Student: Which surface does this minibinder cover on its target, the ATP-dependent Clp protease proteolytic subunit from an unclassified Phycodnaviridae virus?

Target: MSDDECMIESYDNSRVIGNEIIYFGEISESNILDFLERFKRLENELLKKALEHDGSKPTIKVIINSAGGDLFAGIAAMNILEKSKVKIITEAQGECCSAATFLLLAGSERRMGESAFVLIHQIASGEFWGKFEELKNEFKCCSKLMSHIKDIYRSRTTIPDRMFKKMMKKDIYVNSKECIKYGIVHEIA

Starting binder: GLRITIEASKASPSIQEAKRMIQLIRDYARENGKPEITIEESENDYEITYRMRMTMNDLSDIEQYIEDKGYIELAQVVFYIIFMLILQANNQ

The two are predicted to dock like this:
Amino acid sequence: MSDDECMIESYDNSRVIGNEIIYFGEISESNILDFLERFKRLENELLKKALEHDGSKPTIKVIINSAGGDLFAGIAAMNILEKSKVKIITEAQGECCSAATFLLLAGSERRMGESAFVLIHQIASGEFWGKFEELKNEFKCCSKLMSHIKDIYRSRTTIPDRMFKKMMKKDIYVNSKECIKYGIVHEIA
Amino acid sequence: GLRITIEASKASPSIQEAKRMIQLIRDYARENGKPEITIEESENDYEITYRMRMTMNDLSDIEQYIEDKGYIELAQVVFYIIFMLILQANNQ
């Protein structure tokens, strides 16, 4: 075994410490799968302990620092965490951008560090290719997904529709005070 | 910056809408003094290809400009391009 293979195996985007899971880095299918495995193990342990004691509802805190990544990996994590029988607290501590915001939104209590920020999307560079005669139909086919993304934020935050459209179209950094104002988080950690 | 390539079939009934969209983008760039917005046009026997460069803020402002001019369906095309660029950025 090479030292490089050992280093790769020891680097995890998520780690469990007590009742907390720290998620650091890209939202990808593989990173989310690893995170969910750790989450399910911790969830099961805490639920067993709760049954053995006084039946109090256990809590898992997820600490997030991520620029985002795979949209549907983020949504899948949110859906799974929201169905958990443990109380989920989510906390953004550095950046929480794009697909990572769905992990933040999964918390029934949501927090962020005073100096942390949220960015609904981030586009520094990119390439698009398309055939014009297909674009109107492609918009119609994607309009349900676009509406669904809006509904995820609308049902969980108080972001006004006009501000959300701006946040989707431009790189608008949302600081901790603004995140409170818009209901993206509930308190400063 | 963004690199946006739009191919338009010369035989398509939508070719005039494609040309209108490009003209609106050129009008926006001229009216607002945006030298970073470039549009290169080339064609073969079947298609016209528009290769554009701009910032994301430019693209967002262009979408609003087209909508304000009353071209709602063309504004939707531009917004779709914005949305697809957002999805690609999330998959980096």

Tutor: It covers the target's strand from S125 to K131, the helical surface bearing F132, L135, F139 and M146, and a lysine patch of K165, K169 and K170. The binder's first strand pairs with the target's strand, its third helix lies along the hydrophobic surface, and its second helix faces the lysines. All structures here are modeled, so every effect on binding is a prediction, not a measurement.

Student: What does S60G/N90S do to the binder?

Tutor: It is predicted to be beneficial and becomes the template, the best design so far, on which further mutations are made. G60 gives up serine's hydrogen bond to the target's K169, while binder Q64 gains one. S90 keeps a backbone bond to target D70, loses bonds to G69 and S98, and settles against L71. Neither mutation can be credited alone.

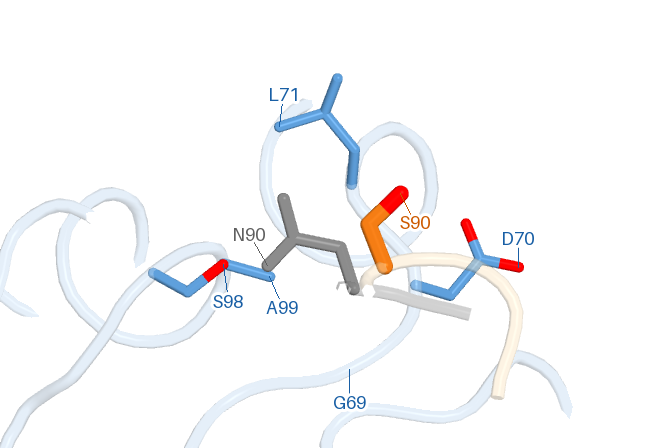
N90S beside target G69, D70, L71 and S98, with the old side chain gray, the new one orange and target residues blue. The close-ups each come from a single predicted structure, whose polar contacts are dashed; the discussion ignores those that don't recur across predictions.

Student: And E7K?

Tutor: Predicted binding is unchanged, so the template stays. Lysine loses the hydrogen bond to the target's W129 but still rests on it and keeps the backbone pairing with G130 and F132. That pairing probably matters more than the charge.

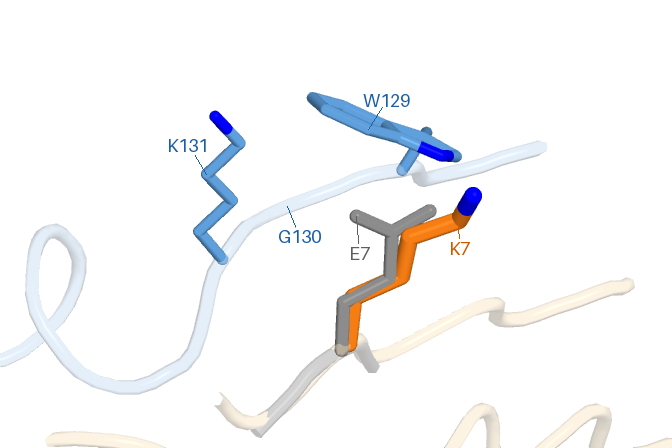
E7K with target W129, G130 and K131.

Student: How does A8L/F83L fare?

Tutor: This mutant is a poorer predicted binder. L8 reaches the target's F132, while L83 keeps M146 but trades L145 for C142. Leucine may fill that hydrophobic site less well than a ring, though crowding at position 8 could also be responsible.

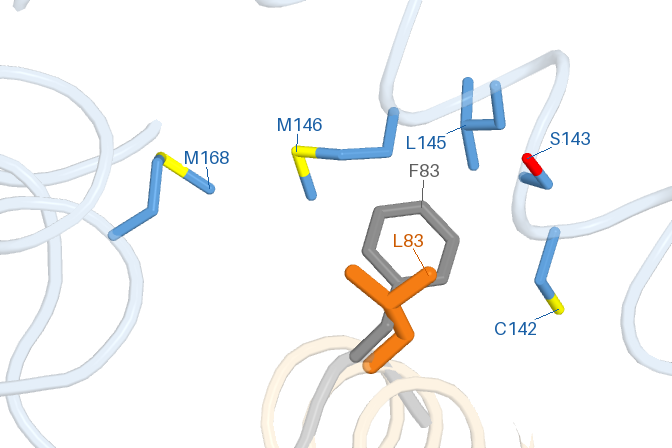
F83L with target C142, L145 and M146.

Student: What about I81M?

Tutor: It is predicted to be neutral. Both side chains lie against the target's F128, which seems to accept either hydrophobic shape.

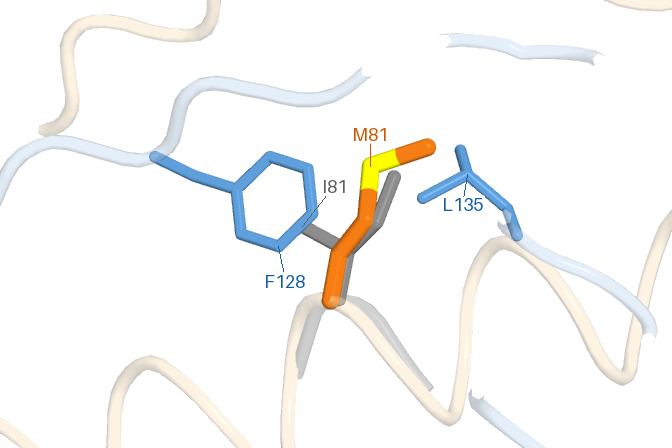
I81M with target F128 and L135.

Student: What happens with E63M?

Tutor: Predicted affinity decreases. In the template, glutamate forms salt bridges with the target's K165 and K169, whereas methionine merely rests against K169. Losing a negative charge beside two lysines is the likely cost.

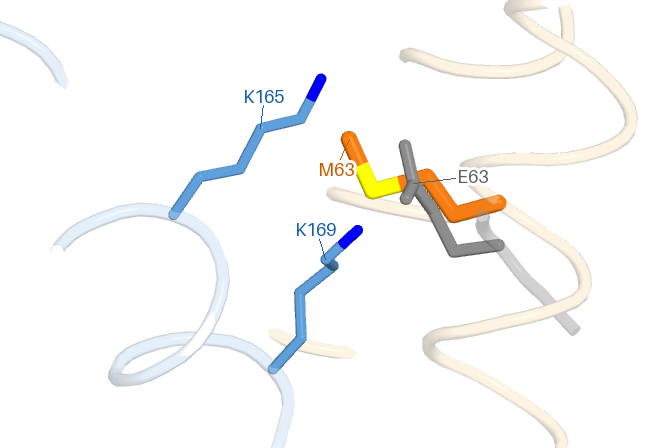
E63M with target K165 and K169.

Student: And R3W/E63T?

Tutor: The pair is expected to hurt. W3 keeps the strand's backbone bonds but loses arginine's salt bridge to the target's E127, and T63 hardly reaches K169. This fits a preference for acid at 63, although tryptophan may contribute.

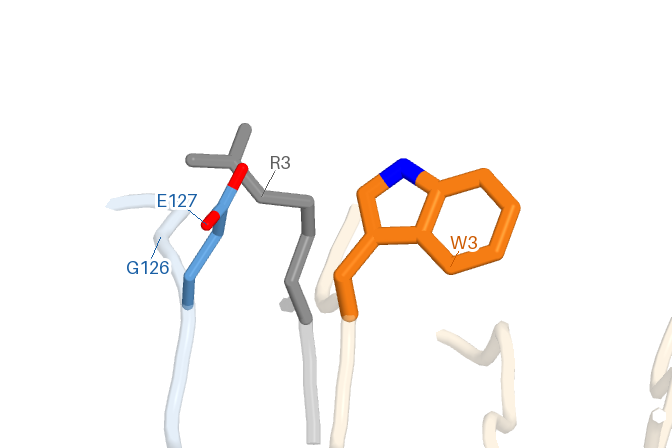
R3W with target G126 and E127.

Student: What does D61Y/I82F give?

Tutor: Predicted binding is reduced. Y61 leans on the target's K170 without aspartate's salt bridge, and position 82 shifts its contact from K169 to H121. The lost charge or the added bulk could explain it.

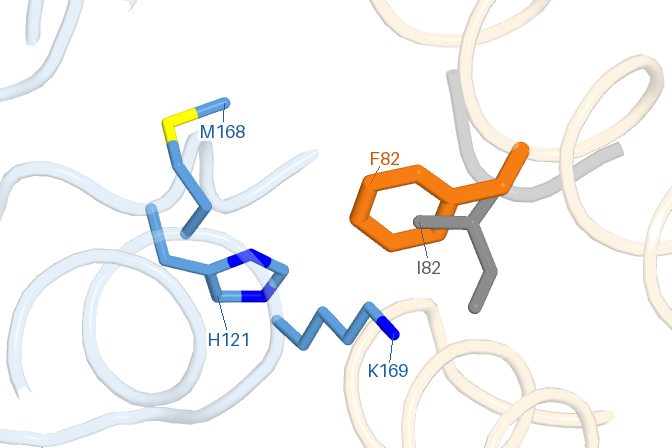
I82F with target H121, M168 and K169.

Student: How about Y80H/M84L?

Tutor: The mutant is predicted to be neutral. H80 loses tyrosine's contact with the target's F128 and hydrogen-bonds to the L135 backbone instead of E138, but still nestles among L135, E138, F139 and C142. L84, like methionine, touches F128. Similar chemistry apparently preserves the fit.

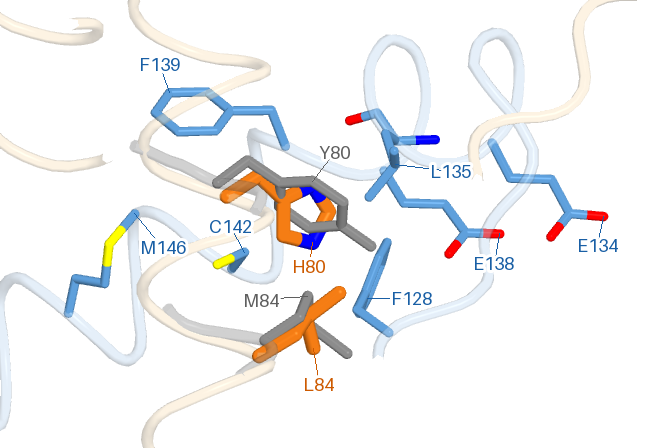
Y80H/M84L with target F128, L135, E138, F139 and C142.

Student: And I6A/E7L?

Tutor: Predicted binding is about the same, and the template is kept. A6 loses contact with the target's F128 and F132, while L7 lies against W129 and K131 with its backbone bonds intact. Either these side chains matter little or their effects cancel.

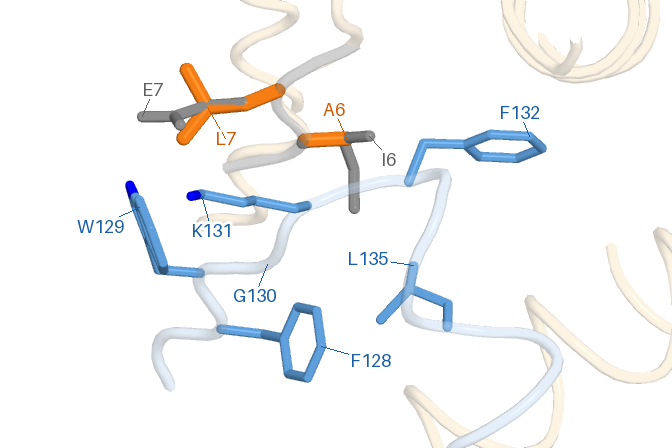
I6A/E7L with target F128, W129, G130, K131 and F132.

Student: What does M56S do?

Tutor: Predicted affinity increases, and this becomes the template. Methionine only presses against the target's I123, while serine keeps that contact and adds a hydrogen bond to its backbone. A small hydroxyl group seems well suited to this loop.

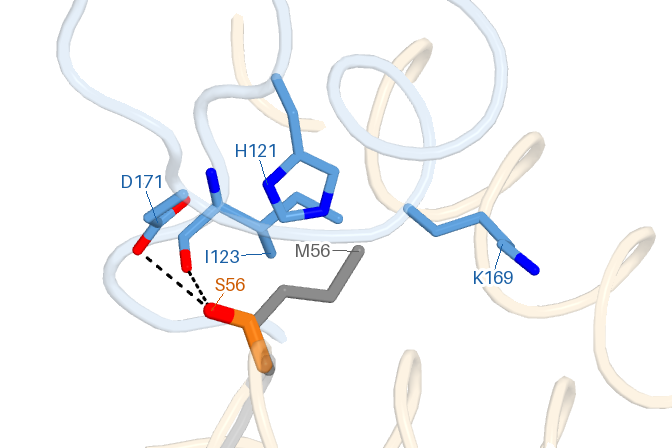
M56S with target H121, I123, K169 and D171.

Student: How does F79E compare?

Tutor: Predicted binding is unchanged, so it is set aside. Phenylalanine touches the target's M146 and K169, whereas glutamate touches F139 and M146 and forms a salt bridge with K150. The charge pair may just offset the lost ring.

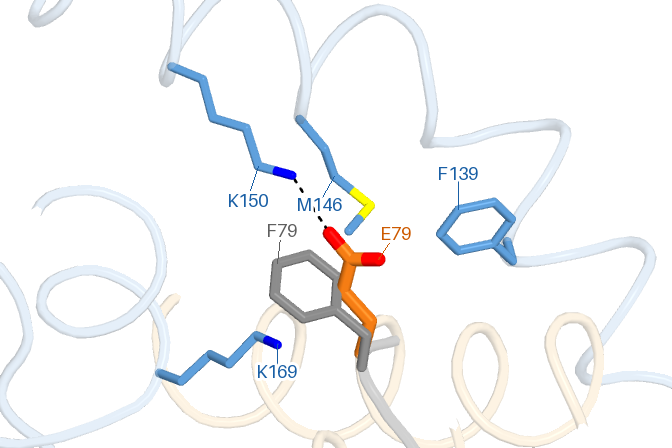
F79E with target F139, M146, K150 and K169.

Student: What about R3F/A18R?

Tutor: Together they are predicted to be neutral. F3 loses the salt bridge to the target's E127 but keeps the packing and backbone bonds, and R18 touches F132 as alanine does. That salt bridge looks dispensable, unless R18 compensates.

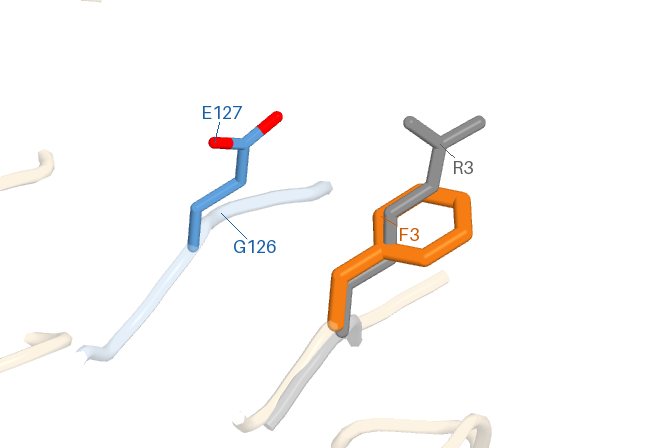
R3F with target G126 and E127.

Student: And G1M/E17T?

Tutor: Predicted affinity holds steady, as does the template. M1 keeps a backbone bond to the target's A124 but not G126, and T17 stays on F132 without glutamate's salt bridge to K136. Neither lost interaction appears essential.

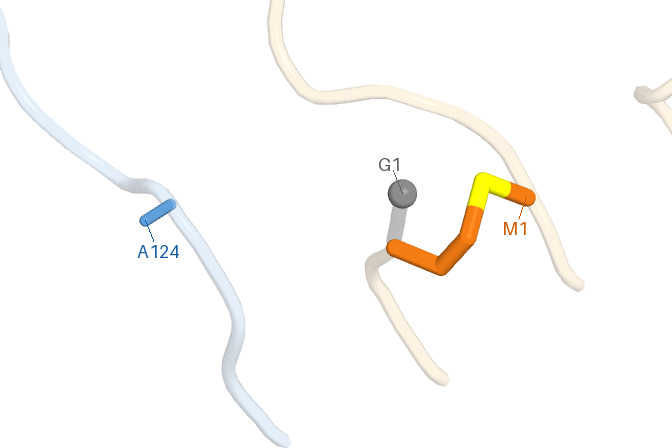
G1M beside target A124.

Student: What comes of F79E/I82R?

Tutor: Predicted binding is improved, and both mutations enter the template. E79 again pairs with the target's K150. Where I82 only grazes the target, arginine hydrogen-bonds to the M168 backbone and lies along K169, whose salt bridge passes from binder E63 to E67. Since F79E alone is neutral, the gain probably comes from R82, perhaps in concert with E79.

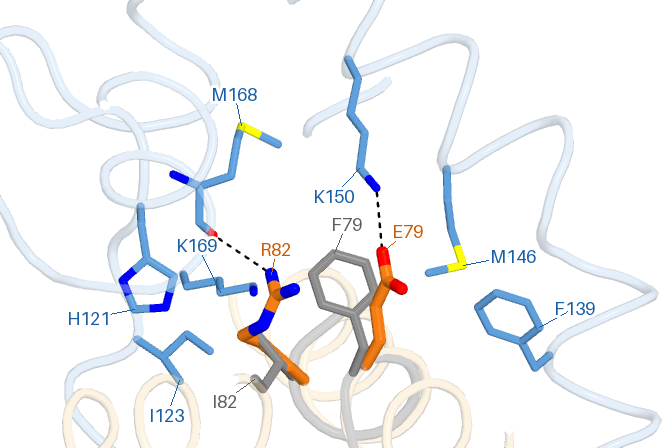
F79E/I82R with target F139, M146, K150, M168 and K169.

Student: How does Q76L/E79L do?

Tutor: It is predicted to be strongly deleterious. L76 touches the target's F139 as glutamine does, but L79 keeps only M146, losing F139 and the K150 salt bridge. Binder S56 also loses its hold on I123. The missing acid may matter more now that R82 is nearby, though the two mutations cannot be separated.

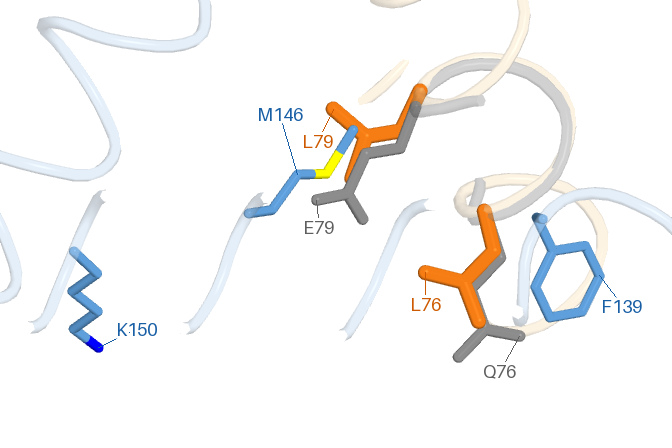
Q76L/E79L with target F139, M146 and K150.

Student: And L2S/E79K?

Tutor: This mutant is expected to hurt. S2 only brushes the target's S125, which leucine packs against. K79 keeps F139 and M146 but replaces the K150 salt bridge with a like charge, and binder S56 again leaves I123. Repulsion is plausible, but L2S may share the cost.

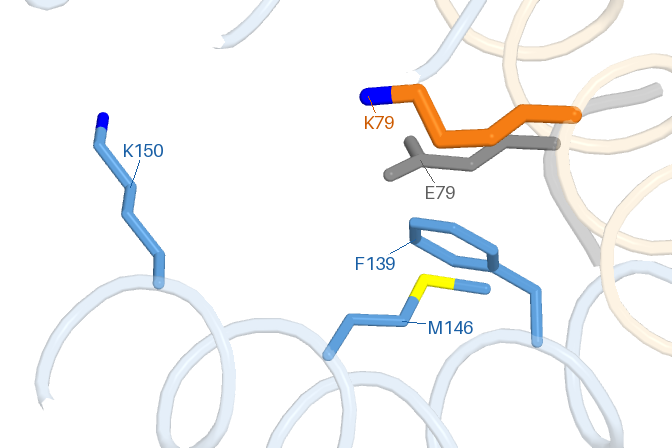
E79K with target F139, M146 and K150.

Student: Which design is best overall?

Tutor: The template carrying M56S/S60G/F79E/I82R/N90S, a far better predicted binder than the start.

Final binder: GLRITIEASKASPSIQEAKRMIQLIRDYARENGKPEITIEESENDYEITYRMRMTSNDLGDIEQYIEDKGYIELAQVVEYIRFMLILQASNQ

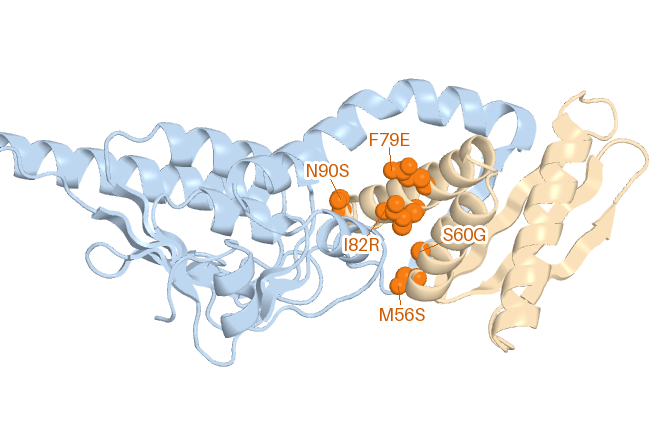
The whole final complex, with the target pale blue, the binder pale orange and side chains that differ from the start as orange spheres.

Student: So what does this target want from a binder?

Tutor: The predictions favor backbone pairing between binder positions 1, 3, 5 and 7 and the target's strand, with some freedom in those side chains. They favor hydrophobic cover for the target's F128, F132 and nearby helical surface, from a ring at binder position 80, nonpolar residues at 81 and 84, and probably phenylalanine at 83.

Around that core, they favor polar groups that reach the target's backbone: serine at 56 for I123 and arginine at 82 for M168. G60 and S90 are supported only as a pair. Acids at 61, 63, 67 and 79 suit the target's lysines. Avoid removing the acid at 63 and, on evidence from double mutants, putting bulky rings at 61 and 82 together or leucine or lysine at 79 alongside R82.